Side-chain swaps in a minibinder for a Rieske domain-containing protein

The target is a Rieske domain-containing protein from Daejeonella.

Target sequence: MRVYLVYIFILSTLISCSKDNLDRIPDVYVSYKITLQEFNIRSQNGLLVVNNQANTGVAGLIIYRRADGAYVAYDRCSSVDPQKRCAIVPDDPNLTATDPCSGAKFSLFDGSPVKAPAQRALKEYKVIITNFDLMVVN

Starting minibinder: DIILKIAEKAAKTTNETTIIRYVAIALIKLYRELLYNPKKNKRRRRRRARRAIRIAKRVIRTKVKNKSAKRSLLKHIKTAEKLLKQ

Modelled complex:
Amino acid sequence: MRVYLVYIFILSTLISCSKDNLDRIPDVYVSYKITLQEFNIRSQNGLLVVNNQANTGVAGLIIYRRADGAYVAYDRCSSVDPQKRCAIVPDDPNLTATDPCSGAKFSLFDGSPVKAPAQRALKEYKVIITNFDLMVVN
Amino acid sequence: DIILKIAEKAAKTTNETTIIRYVAIALIKLYRELLYNPKKNKRRRRRRARRAIRIAKRVIRTKVKNKSAKRSLLKHIKTAEKLLKQ
């Protein structure tokens, strides 16, 4: 009787843990630095796409200067089936971005889902502004 | 309607950064409603959207002094108006 209950308990915990990890954008090291001058030159309407490279999250970064003047940064990895690592693409105008694999859309203002099948927000990283530099870190 | 309430709150506030934030939030929620695949109550939802757009446009024109922010927000208004006509 006691051995049977232990098997049931162990089985239940293993199944639950596996599903939660697969549904989330993984935590990875993020450290990206660009001068404010280079950001202004390379960005389009306050938006810079950073293609996936070392220390730029799971699928690269979007760095976005909101209309209120605040900077935000998101992992480009869609929250829809994060295992695919499908990189979102900014829309025109730069208020939303689209996951080309699923058609999901996300707000660039706060990362929130705005079109199905998106249900979870994008993964957001901290932006630090100095006198000369913009840094994206976690 | 939460979109109308956010737009009206922006009309009552005097801090420009706060005004821009409320208008941007209202526009995001409006985009979500217009893109969400509208079904029932289309006429009522479109009427609410028109009123929200009208209030937001007035707030942008009269209370947003930063020219770059004003231009950006008005571009988003034009996109919302285009979606509303479809």

Every structure and binding effect here is a computational prediction, not a laboratory measurement.

1. Q: Binder I28, in helix 2, rests against the target's L95, S107 and F109. In the model, does I28S tighten or loosen the complex? A: It loosens it. No reliable binding arrangement emerges, probably because small, polar serine cannot cover this largely greasy patch.

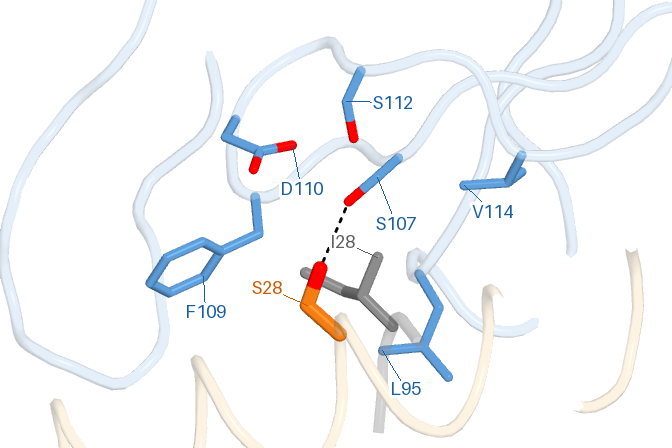
I28S near target L95, S107 and F109, with the old side chain gray, the new one orange and the target's residues blue. In every panel, a dashed line is a polar contact in that particular model; the text goes by what most predictions agree on, which may be fewer bonds.

2. Q: Binder R32, also in helix 2, touches target V114. True or false: R32Q would outperform the parent, our best design so far. A: False, it is predicted to underperform. Its placement becomes uncertain, perhaps through losing arginine's reach or charge.

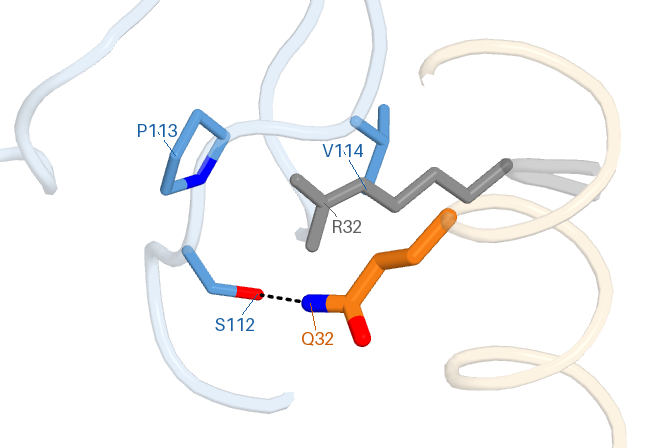
R32Q beside target S112, P113 and V114.

3. Q: Binder A24 and I25 both touch target F109. Would A24E/I25K hurt binding? A: No, it is predicted to help, and this mutant becomes the parent. E24 hydrogen-bonds to the target's Y64 and A67 backbone and lies against R66 and F109, while K25 still touches F109. Farther along helix 2, L35 reaches target K115 and Y36 bonds to the target's A118 backbone. Glutamate's new bonds are a plausible cause, though neither swap is tested alone.

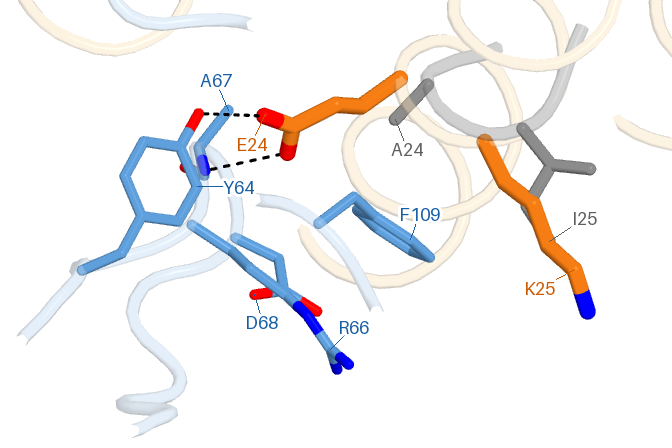
A24E/I25K with target Y64, R66, A67 and F109.

4. Q: Binder R32 still touches target V114. Does R32K tighten or loosen the modelled complex? A: Neither, so the parent stays. Lysine keeps that contact, although the binder's L35 contact and Y36 hydrogen bond disappear. Either long, positive side chain seems to serve.

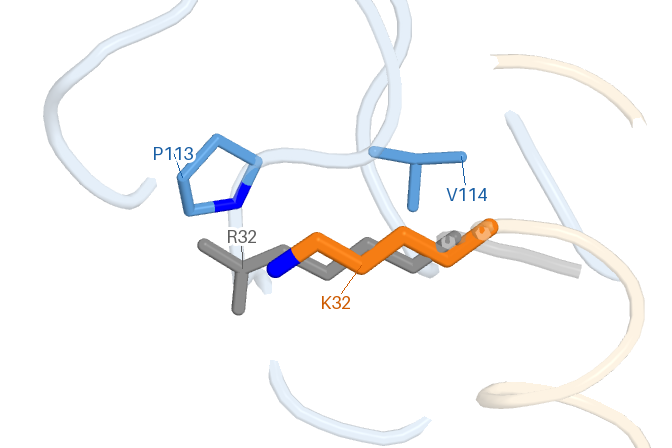
R32K next to target P113 and V114.

5. Q: Binder K25 touches target F109, and I28 meets target L95, S107 and F109. True or false: K25R/I28L would beat the parent. A: False, predicted binding is weaker. Both positions keep their partners, and binder R32 gains a hydrogen bond to target S112. However, binder R21, L35 and Y36 each lose a contact, so the new shapes may shift how the helix sits.

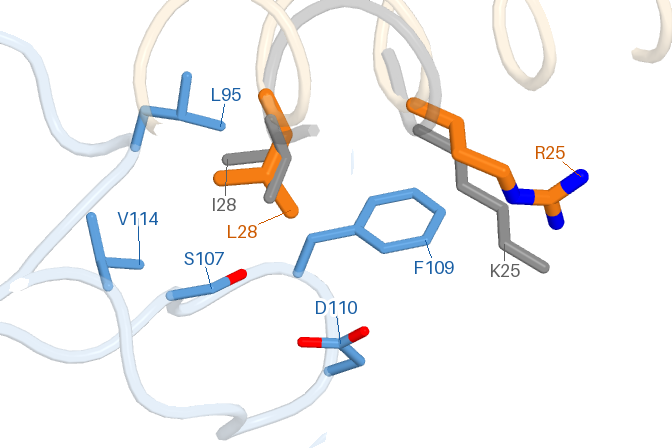
K25R/I28L against target L95, S107 and F109.

6. Q: Binder E24 bonds to the target's Y64 and A67 backbone, while Y36 lies along target V114, K115 and A116 and bonds to A118. Would E24R/Y36L hurt binding? A: Yes, it is predicted to hurt badly, leaving no dependable docking position. Arginine cannot accept glutamate's hydrogen bonds and may repel target R66, though Y36L could also contribute.

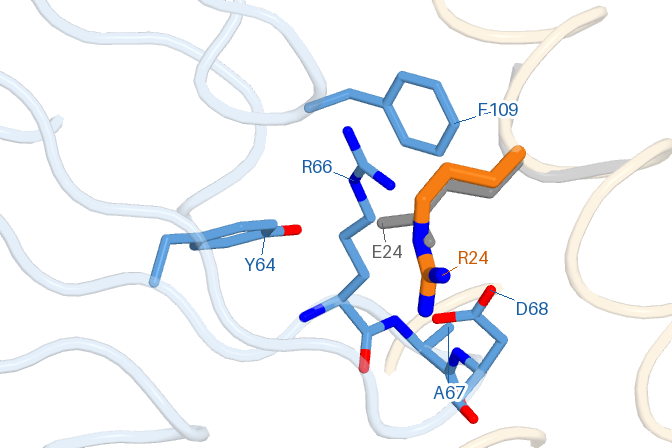
E24R, laid onto the parent's pose, near target Y64, R66 and A67.

7. Q: Binder Y31 touches target L95 and T96, and K75, in helix 4, touches target P93. In the model, does Y31H/K75T tighten or loosen the complex? A: It loosens it. H31 keeps only L95, T75 makes no lasting contact, and binder R21 loses its salt bridge to target D68. Both replacements are shorter and may cover too little surface.

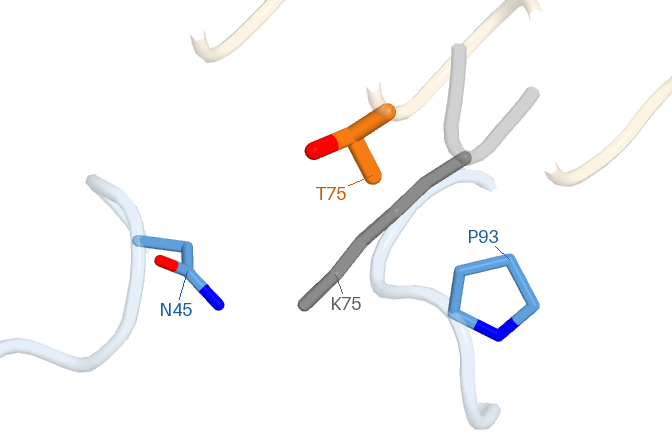
K75T near target N45 and P93.

8. Q: Binder K25 sits on target F109, and Y36 on the target's V114–A118 loop. True or false: K25I/Y36F would outperform the parent. A: False, it is expected to underperform. I25 still meets F109, and F36 stays on the loop but lacks the hydroxyl that bonded to A118. Binder R21 and L35 also lose contacts. Either swap could be responsible.

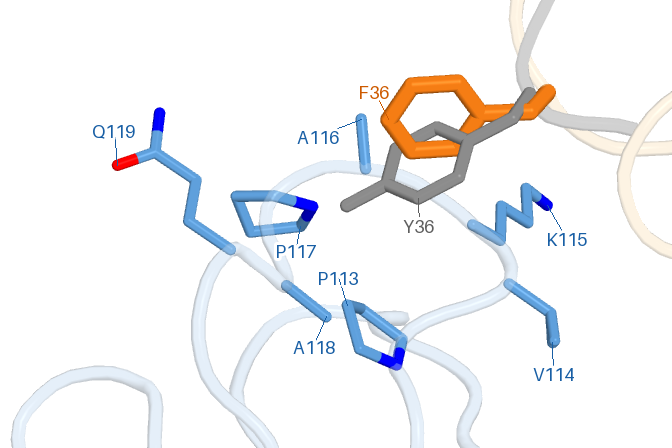
Y36F along target V114, K115, A116 and A118.

9. Q: Binder A69, in helix 4, only grazes target A67. Would A69M hurt binding? A: Yes, the model says it would. Methionine makes fuller contact with A67, but binder K75 leaves target P93. The added bulk may nudge helix 4 out of place.

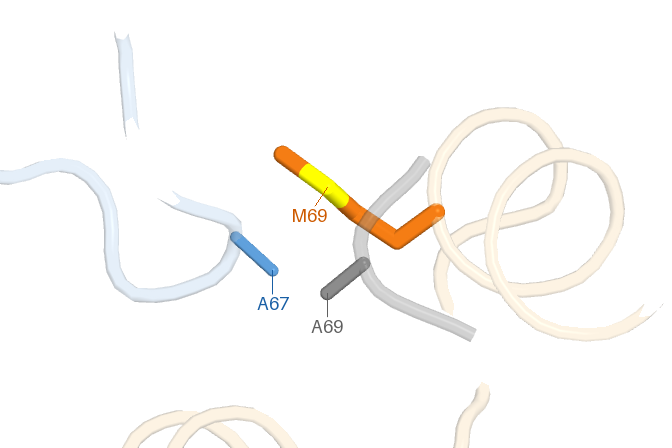
A69M facing target A67.

10. Q: Binder E24 bonds to target Y64 and A67, and Y36 to target A118. Does E24N/Y36R tighten or loosen the modelled complex? A: It loosens it greatly, and no convincing arrangement remains. Asparagine can hydrogen-bond but may lack glutamate's reach and charge. R36 might also sit poorly near target K115.

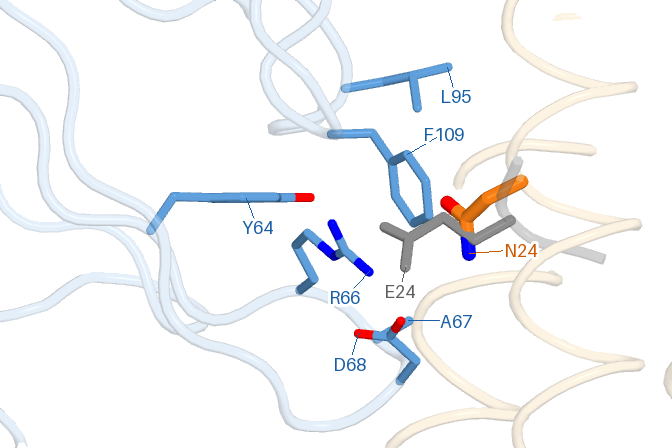
E24N among target Y64, R66, A67 and F109.

11. Q: Binder T17, in helix 2, touches target D68. True or false: T17Y would outperform the parent. A: False, it is predicted to do far worse. The binder finds no clear placement, perhaps because a large ring crowds a spot that suits threonine.

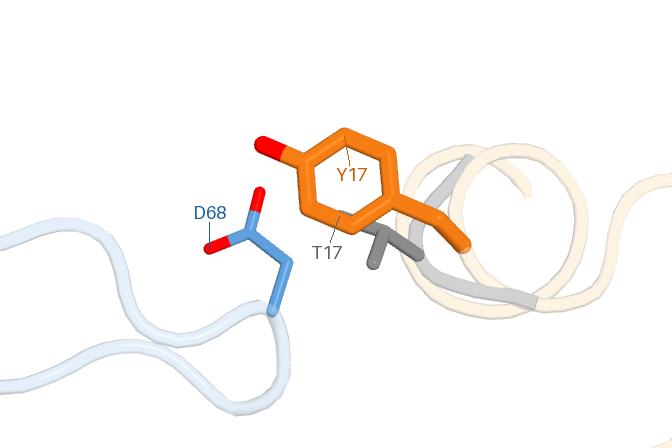
T17Y beside target D68.

12. Q: Binder K25 and I28 share target F109, with I28 also touching target L95 and S107. Would K25I/I28L hurt binding? A: Yes, predicted binding weakens. Both keep F109, but L28 misses L95, and binder R21, L35 and Y36 each shed a contact. Leucine branches differently from isoleucine and may fit less well, though both swaps have appeared in other weaker mutants.

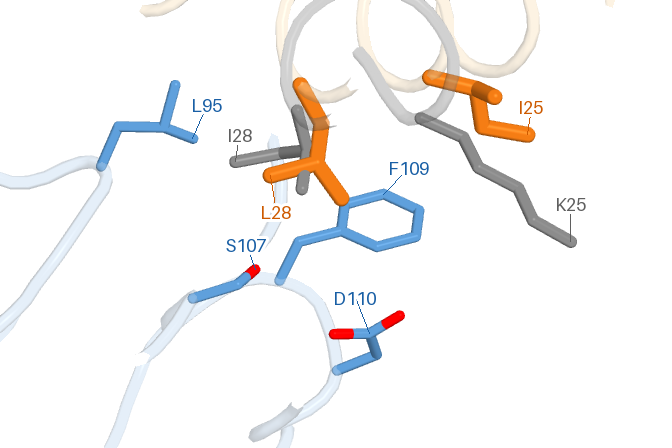
K25I/I28L near target L95, S107 and F109.

13. Q: Binder Y36 lies along target V114, K115 and A116 and bonds to A118. In the model, does Y36V tighten or loosen the complex? A: Neither, and the parent stays. Valine has no steady hold on the target, and binder L35 and K75 lose contacts, while Y31 gains target P93. Tyrosine's contacts seem dispensable, which casts suspicion on the accompanying swaps in earlier position 36 mutants.

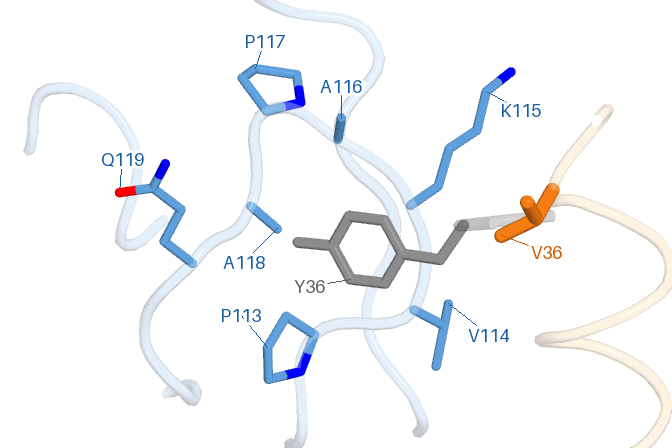
Y36V by target V114, K115, A116 and A118.

14. Q: Binder E24 bonds to target Y64 and A67, and Y36 rests on the target's V114–A118 loop. True or false: E24I/Y36L would beat the parent. A: False, it falls far behind in the prediction, with no trustworthy placement. Isoleucine's side chain cannot hydrogen-bond, and since position 36 tolerates valine, losing E24 is the likelier cause.

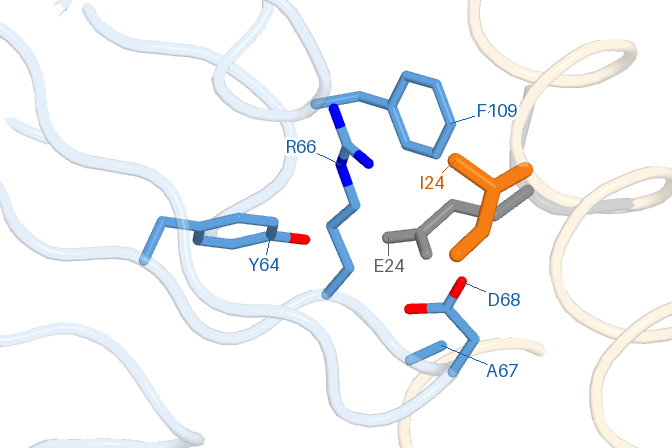
E24I, overlaid on the parent's pose, with target Y64, R66 and A67.

15. Q: Binder E24 lies against target R66 while bonding to Y64 and A67, and R32 touches target V114. Would E24K/R32Y hurt binding? A: Yes, severely, according to the model, which cannot settle on a complex. Lysine reverses the charge beside R66 and tyrosine removes the charge at 32, so both may contribute.

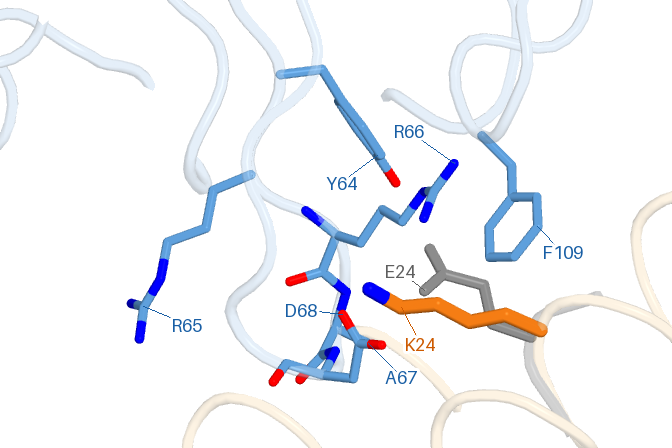
E24K near target Y64, R66 and D68.

16. Q: Binder H76, in helix 4, touches target L95. Does H76Y tighten or loosen the modelled complex? A: It tightens it greatly, giving a new parent. Y76 keeps L95, adds target P93 and hydrogen-bonds to target Y64, already the partner of binder E24. The larger ring probably covers the nonpolar loop residues better while bringing a hydroxyl within reach of Y64.

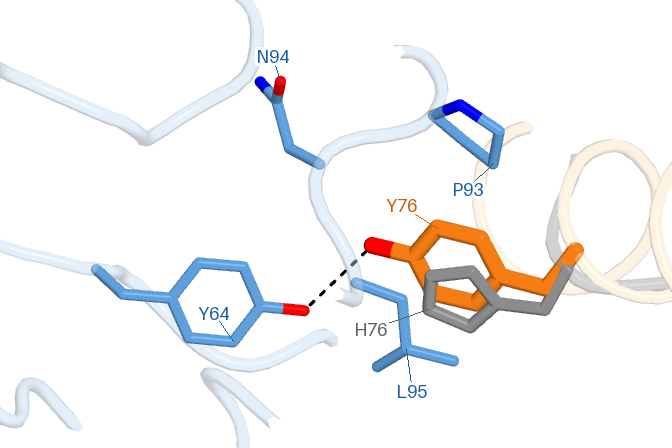
H76Y with target Y64, P93 and L95.

17. Q: Binder R21 forms a salt bridge with target D68 and touches target F109. True or false: R21N would outperform the parent. A: False, the two are predicted to tie, so R21 stays. Asparagine touches both partners and hydrogen-bonds to D68, apparently an adequate substitute for the salt bridge.

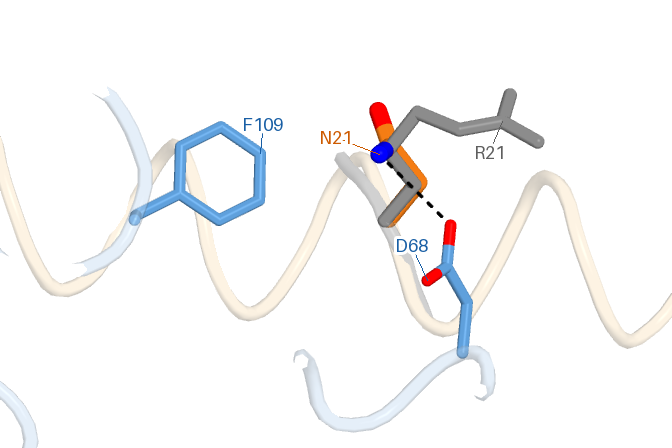
R21N beside target D68 and F109.

The best design carries A24E/I25K/H76Y. It is predicted to bind far better than the start, with a confidently modelled interface.

Final sequence: DIILKIAEKAAKTTNETTIIRYVEKALIKLYRELLYNPKKNKRRRRRRARRAIRIAKRVIRTKVKNKSAKRSLLKYIKTAEKLLKQ

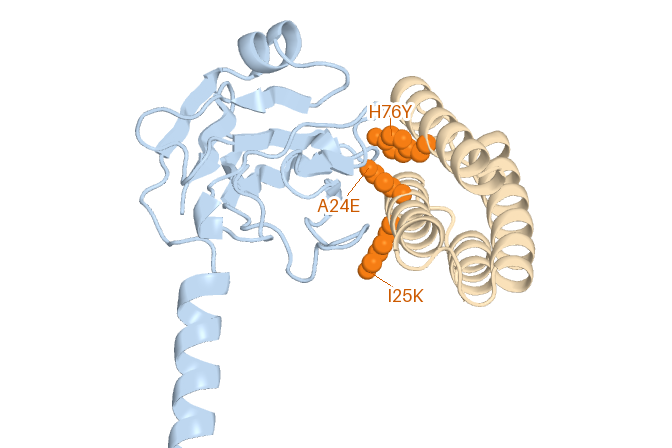
The final complex, with the target pale blue, the binder pale orange and the side chains that differ from the start as orange spheres.

So what does this target want? The predictions favor binder helices 2 and 4 meeting at target Y64, with hydrogen bonds from glutamate at 24 and tyrosine at 76. H76Y is the clearest gain from a single swap. Every mutant replacing E24 fares far worse, though each carries a second swap.

Around that core, the predictions favor isoleucine at binder position 28 on target L95 and F109, lysine at 25, and arginine or lysine at 32 against target V114. Binder Y31 and K75 are worth keeping, although they were only changed together. There is more freedom at binder position 21, where arginine or asparagine can pair with target D68, and at 36, where valine matches tyrosine.

The models argue against extra bulk at binder positions 17 and 69, serine at 28, glutamine at 32, and positive charge at 24, next to target R66.